Designing a minibinder against RecX

The target is the regulatory protein RecX from Desulfuromonas sp.

Target sequence: MRNSRSTESDPRAAALRLLTGRDRSEAEVQKKLLQFGFSAEQAEDARNYCREYGYLDDQRYALDRARMLIRSGCGVGAKVLLDLRRRGIEESMAQAALAQAGEEFDTLALLQEQLERRFPGFDYRRANDKLKRRVVSYFQRRGYLLDQIFSVLHGNGESS

Starting minibinder sequence: SPMEQILTVLEELEKKGEKGAVDERLKENPDINRKLLREARGPGRKELREIAEKFFESKDFDEKIELAKEYLKTHKRIRKEEEKEEKKN

Predicted structure:
Amino acid sequence: MRNSRSTESDPRAAALRLLTGRDRSEAEVQKKLLQFGFSAEQAEDARNYCREYGYLDDQRYALDRARMLIRSGCGVGAKVLLDLRRRGIEESMAQAALAQAGEEFDTLALLQEQLERRFPGFDYRRANDKLKRRVVSYFQRRGYLLDQIFSVLHGNGESS
Amino acid sequence: SPMEQILTVLEELEKKGEKGAVDERLKENPDINRKLLREARGPGRKELREIAEKFFESKDFDEKIELAKEYLKTHKRIRKEEEKEEKKN
Repeated sequence: MRNSRSTESDPRAAALRLLTGRDRSEAEVQKKLLQFGFSAEQAEDARNYCREYGYLDDQRYALDRARMLIRSGCGVGAKVLLDLRRRGIEESMAQAALAQAGEEFDTLALLQEQLERRFPGFDYRRANDKLKRRVVSYFQRRGYLLDQIFSVLHGNGESS
Repeated sequence: SPMEQILTVLEELEKKGEKGAVDERLKENPDINRKLLREARGPGRKELREIAEKFFESKDFDEKIELAKEYLKTHKRIRKEEEKEEKKN
């Protein structure tokens, strides 16, 4: 059964149309083409075509996605890897993208900036245990490692 | 711009009588193709996306030339509109 969007009989044209709207991973394009009613072979052909012309590039997609997540404060480290996995990015490629994107940012400086913005006036030496746990959990959920978190928290009160 | 670079390549091929080589020449510069698609994205740029789609889908060399020129004219118009809107802010 054709889906409501697909009057297109050419899988290459369908893939191109998806990619002119926004950047997408290979896995997303594959899924969409199958949903439109194309065979797995047709979807593979369309993806090969798009890859040859540079319209699809999972390596670039992963890198750009990682940069965006880190820059926006949505996540670092394992959080970025989880996001890329959800997008269908192969594990070794996701690791490479994270490594490259991470080198472009001062992770501790980003943590410091977020700390000041989200928890203004936070003083590690003065905070009660409940507040300390809340702050640590906040950054752990974003993928920061404990040593990174405490490096900044102790530096905020100086001495680590 | 990406389309200016592409148009230059197309005009070179036309002058040399090598219209059949267009696909291979476009594949030689995948970054340019990707940048063109990214340029056409965003609010107010639907017309650019439609022209770019037709450009890449077209199998007629002369049509590709005309679509490339149409894209450049449309992009210039849209940029002037965007500049006027930015100055109001």

All structures and outcomes here are computed rather than measured, with the effect of each substitution inferred from how a structure prediction model rates the interface.

The first mutant, R34Q in the binder's third helix, ranks about the same as the starting design. The arginine lies against the target's R60, putting like charges close together. Glutamine keeps that contact and removes the potential repulsion. Elsewhere, the binder's K59 gains a salt bridge to the target's D10 and the binder's D23 gains a backbone hydrogen bond to the target's Y53, while the binder's R38 loses its salt bridge to the target's D23. These changes may cancel out, and R34 stays.

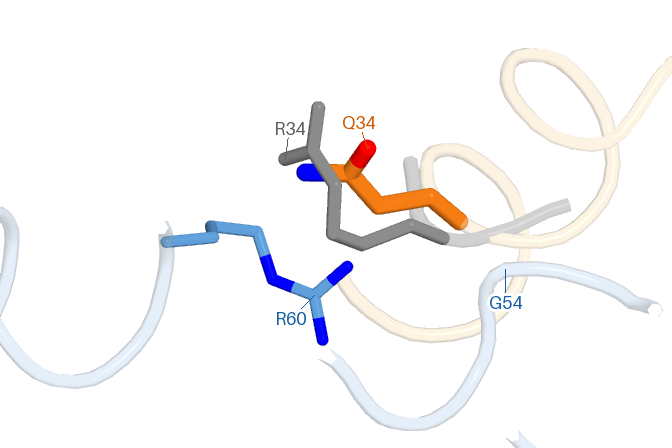
R34Q beside the target's G54 and R60, with the old side chain in gray, the new one in orange and target residues in blue. Each close-up shows one of several predicted models, with close polar atoms joined by dashes; a bond that most other predictions lack is treated as absent in the text.

N33W, one position earlier in the same helix, is predicted to bind far worse than the starting design. The asparagine hydrogen bonds to the backbone of the target's Y53 and rests against its Y55. With tryptophan there, the binder can no longer be placed on the target with confidence, so there are no new contacts to interpret. A likely explanation is that a small polar side chain fits close to the target's backbone, where a bulky ring can neither fit nor reproduce the bond. The asparagine is retained.

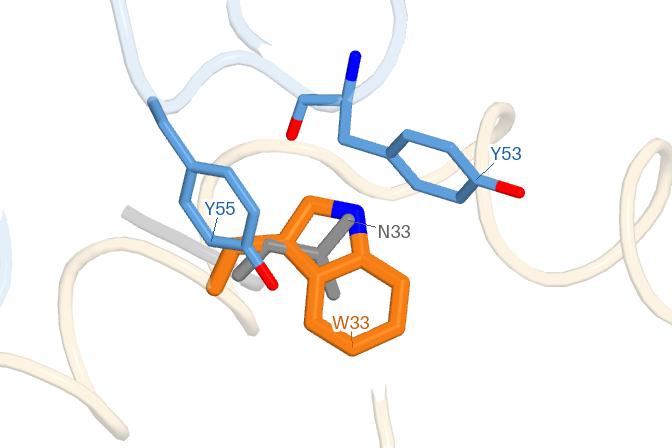
N33W with the target's Y53 and Y55.

With E57L, in the fourth helix, computed binding goes up. The glutamate touches the target's A13 and L16, which places a charged group against nonpolar side chains without a salt bridge to compensate. Leucine keeps those contacts and also reaches the target's R12 and Y49. It probably suits this patch because it can cover a greasy surface without the cost of pulling a charge out of water. This mutant becomes the best design so far, and E57L is carried forward.

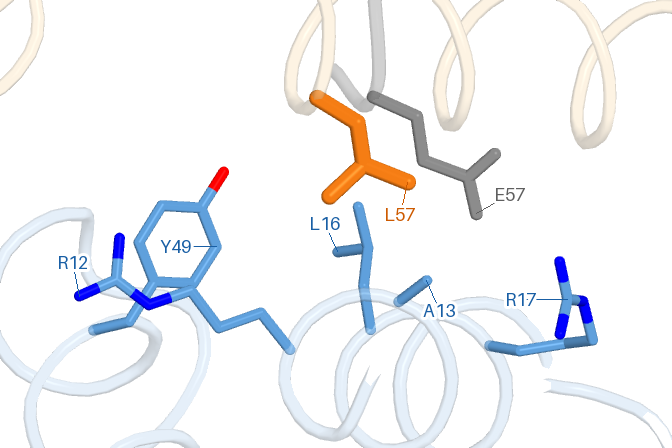
E57L among the target's R12, A13, L16, R17 and Y49.

R41K, in the loop after the third helix, is predicted to bind more weakly than the best design so far. The arginine hydrogen bonds to the backbone of the target's L19 and T20, lies along its T20, G21 and R22, and forms a salt bridge with its D23. Lysine keeps only the contact with G21. Positive charge alone therefore seems insufficient. Arginine's flat guanidinium group can donate hydrogen bonds in a spread-out pattern that lysine's compact amine is unlikely to match. The substitution is dropped.

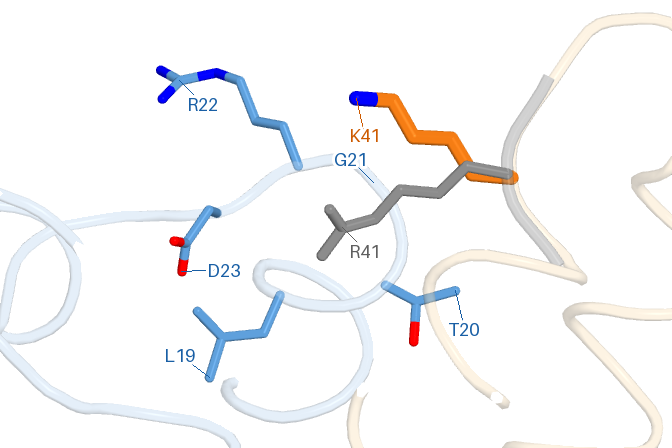
R41K next to the target's L19, T20, G21, R22 and D23.

In the second helix, K27Q leaves predicted binding essentially unchanged. The lysine sits against the target's E52 and Y53 and makes a salt bridge with E52. Glutamine gives up the charge pairing but touches the same residues, and the binder's N33 and F56 pick up contacts with the target's Y53. Either the salt bridge contributes little, as is common for those exposed to water, or the added packing makes up for it. The design keeps K27.

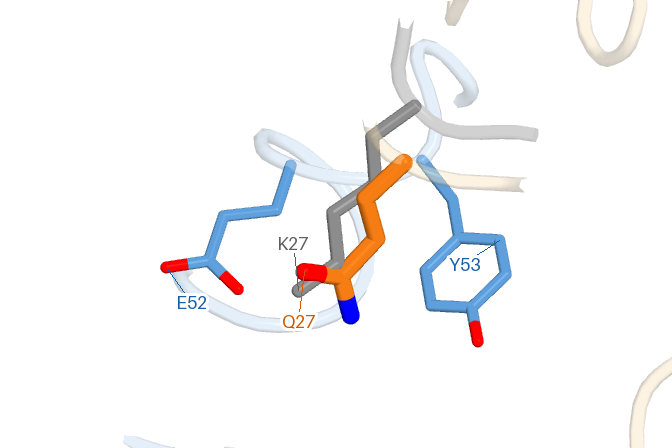
K27Q alongside the target's E52 and Y53.

Back in the binder's loop, R41M ranks far lower than the best design so far. The model finds no reliable bound arrangement for this mutant, so the methionine's contacts are unknown. Methionine is long and flexible like arginine, but its side chain cannot donate hydrogen bonds to the target's backbone or pair with the target's D23. Taken with the lysine result, this suggests that the site depends on arginine's particular polar tip, and that length is no substitute. R41 remains.

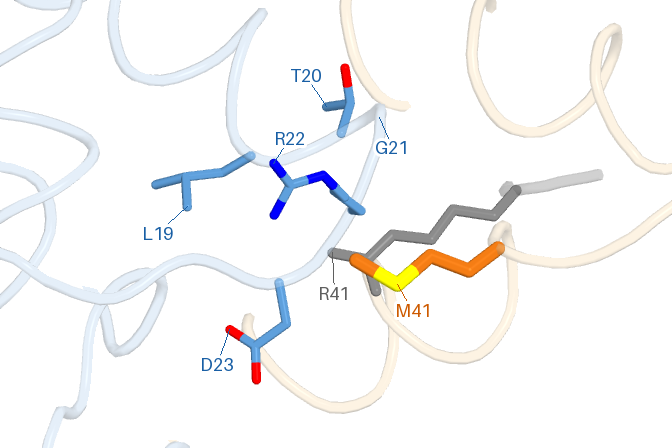
R41M with the target's stretch from L19 to D23.

F56M, in the fourth helix, is predicted to boost binding. In the best design so far, the phenylalanine leans on the target's Y55 and has a backbone hydrogen bond to its Y49. Methionine preserves both and adds the target's L16, which the phenylalanine touched in the starting design. The binder's D23 also settles against the target's Y53, and the binder's L37 against the target's L19, although R41 in the binder's loop loses its hydrogen bond to the backbone of the target's T20. A flexible nonpolar chain may fit here more easily than a rigid ring, letting its neighbors nestle closer. The best design so far now carries both F56M and E57L.

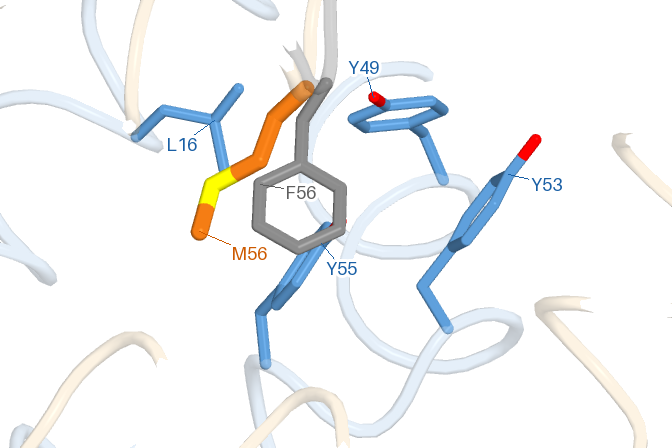
F56M among the target's L16, Y49, Y53 and Y55.

E83K reverses a charge in the fifth helix, and the mutant ranks level with the best design so far. Neither the glutamate nor the lysine makes a lasting contact with RecX, so the charge is probably too far from the interface to matter. It is not adopted.

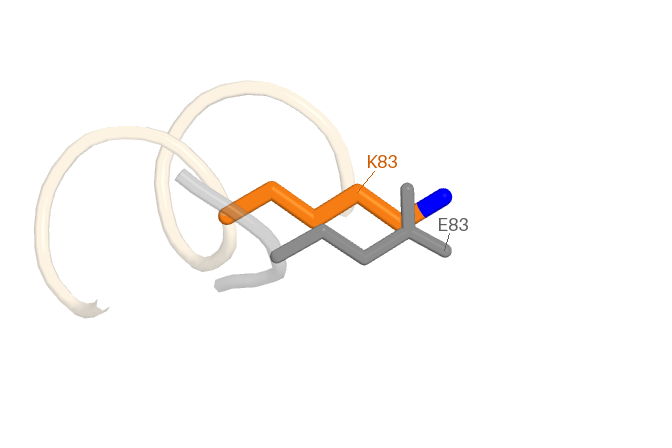
E83K on the binder, with no target residue close enough to be drawn.

Computed binding holds steady with V22A, in the second helix. Neither valine nor alanine consistently touches the target. The binder's neighboring D23 loses its packing against the target's Y53, which suggests that this contact is worth little by itself. The valine stays.

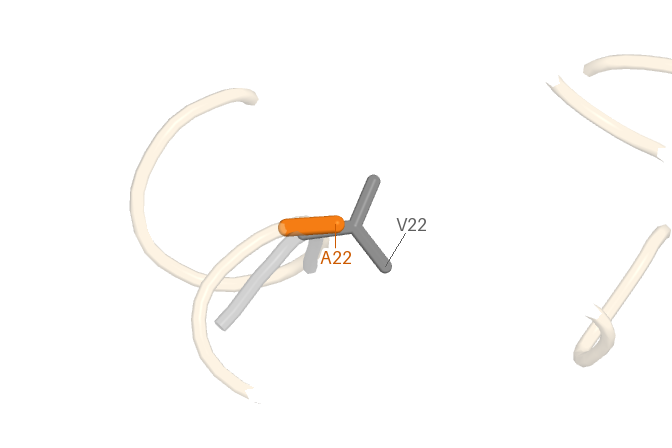
V22A on the binder, with no target residue near enough to show.

E28Q, also in the second helix, is predicted to bind about as well as the best design so far. Although it follows the binder's K27, which does reach RecX, this position has no stable contact with the target as either an acid or an amide. The substitution is set aside.

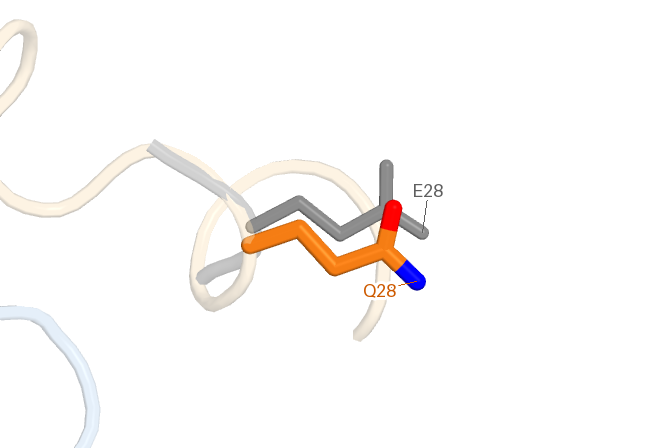
E28Q on the binder, without any nearby target residue to draw.

V9I, in the first helix, makes no appreciable difference to the ranking. Isoleucine is a slightly larger version of the same branched, nonpolar side chain, and neither residue engages the target. V9 is kept.

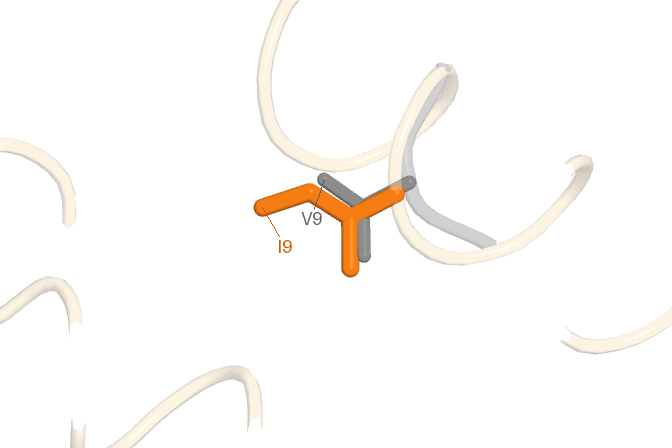
V9I on the binder, too far from the target for any of its residues to appear.

Shortening an acidic side chain in the third helix with E39D has a neutral effect on predicted binding. The position comes right after the binder's L37 and R38, which both meet RecX, yet neither glutamate nor aspartate finds a steady partner there. Successive residues in a helix point in different directions, so neighbors in sequence can have very different roles. E39 is left in place.

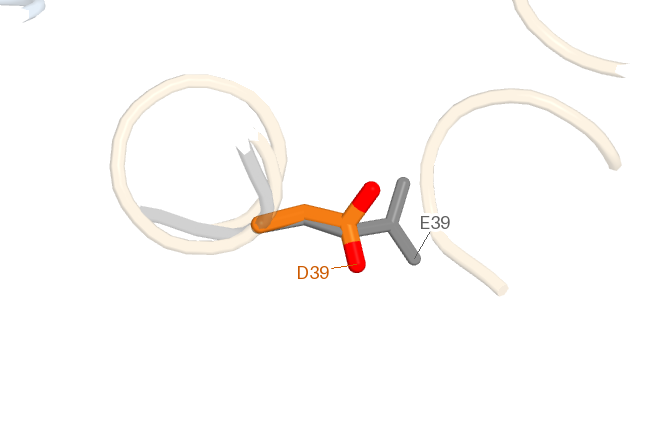
E39D on the binder, with no target residue in drawing range.

K35N, in the same helix, ranks about even with the best design so far. It removes a positive charge, but the lysine has no persistent interaction with RecX to lose and the asparagine creates none. The design continues with K35.

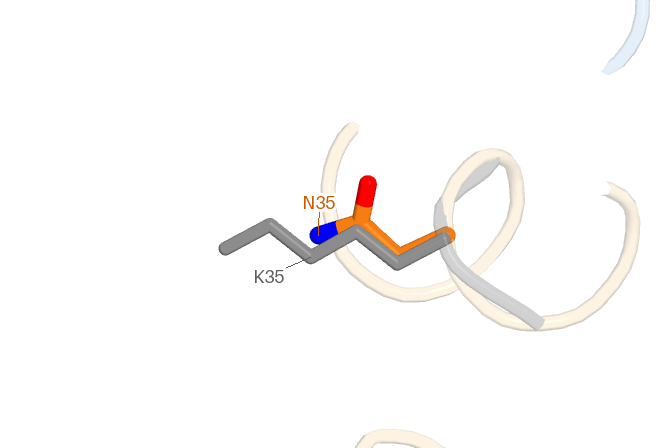
K35N on the binder, with no target residue close by to display.

E81L, in the fifth helix, neither raises nor lowers computed binding noticeably. This is the same chemical swap as E57L, but here neither side chain is in regular contact with the target. Added hydrophobicity seems to help only where there is a matching surface to cover, and this leucine is not carried forward.

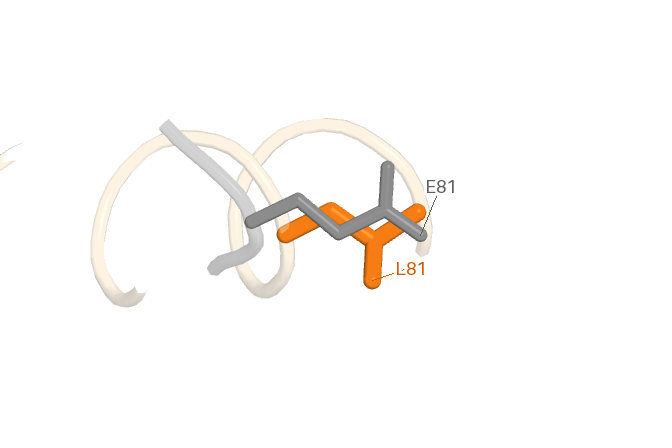
E81L on the binder, with no target residue near enough to include.

E53D, in the fourth helix, is predicted to diminish binding. The binder's glutamate lies against the target's R17 and T20, forming a salt bridge with the first and a hydrogen bond with the second. Aspartate, one carbon shorter, holds on to only the hydrogen bond. The losses also spread: the binder's L37 leaves the target's L19, and the binder's R38 and R41 both lose their salt bridges to the target's D23. Since the charge is unchanged, the shorter reach is the likely cause, perhaps by shifting how the binder sits. The glutamate is retained.

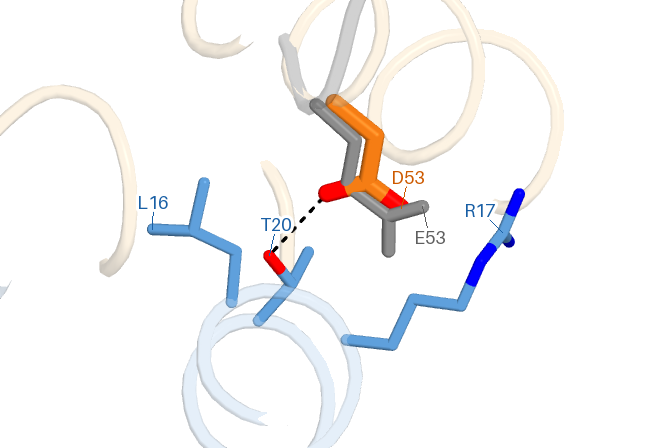
E53D facing the target's L16, R17 and T20.

At the same position, E53L is predicted to bind about as tightly as the best design so far. Leucine cannot make the glutamate's salt bridge or hydrogen bond, but it rests on the target's L16 and R17, while the binder's E50 takes over the pairing with R17. A negative charge at position 53 thus appears dispensable when nonpolar contact and a neighboring acid can compensate. With no clear gain, E53 stays.

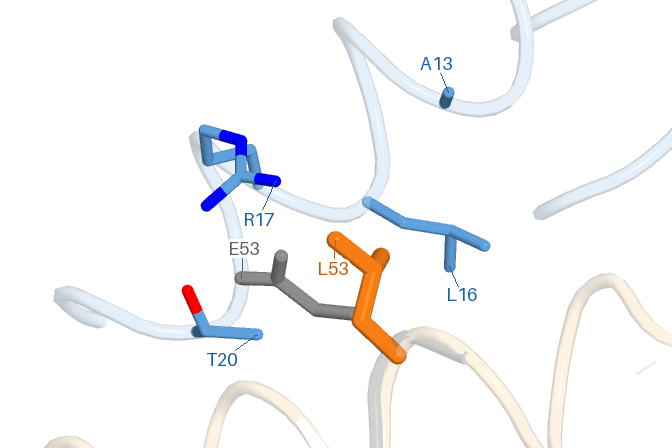
E53L with the target's A13, L16, R17 and T20.

Computed binding goes down with R41T, in the binder's loop. In the best design so far, the arginine hydrogen bonds to the backbone of the target's L19, runs along its T20 through D23, and pairs with that aspartate. Threonine offers only a hydrogen bond to the backbone of T20. The binder's R38 also loses its salt bridge to the target's D23, and the binder's own D23 loses its packing on the target's Y53. Threonine seems too short to cover this stretch, though being polar may be why it, like lysine, fares less badly than methionine. The arginine is kept.

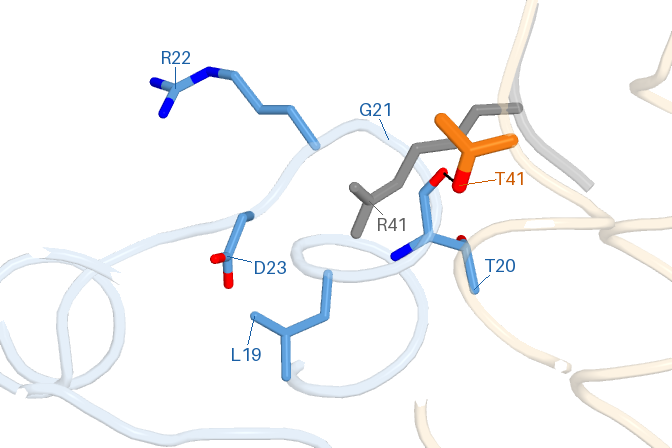
R41T beside the target's L19, T20, G21, R22 and D23.

The best design overall combines F56M and E57L. It ranks far higher than the starting design, and its interface is predicted with confidence.

Final sequence: SPMEQILTVLEELEKKGEKGAVDERLKENPDINRKLLREARGPGRKELREIAEKFMLSKDFDEKIELAKEYLKTHKRIRKEEEKEEKKN

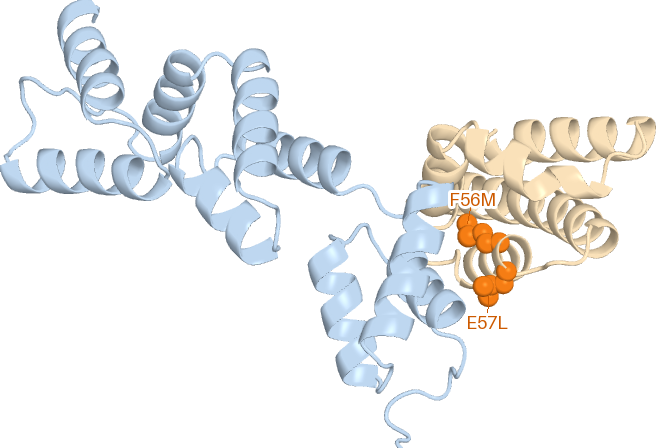
The whole final complex, with RecX in pale blue, the binder in pale orange and the side chains changed by F56M and E57L as orange spheres.

Against RecX, the predictions favor nonpolar side chains at binder positions 56 and 57. Methionine at 56 spans the target's L16 and Y55 and ranks above phenylalanine, while leucine at 57 covers the target's R12, A13 and L16 and ranks above glutamate. Binder position 53 appears to need enough reach or nonpolar surface to lie against the target's R17, which glutamate and leucine both provide.

The predictions also favor keeping the polar side chains that bond to the target's backbone: asparagine at 33, against the target's Y53, and arginine at 41, along the target's L19 to D23. Around them, the binder's D23 and L26 meet the target's Y53, its L37 covers the target's L19, T20 and Y55, and its R38 pairs with the target's D23 and D64, though no substitution tests these positions.

The changes to avoid, as modelled, are a bulky tryptophan at 33, a short aspartate at 53 and replacement of the arginine at 41, even by lysine. Positions 27 and 34 accept glutamine with little change in predicted binding, and the substitutions tried away from the interface bring no computed gain.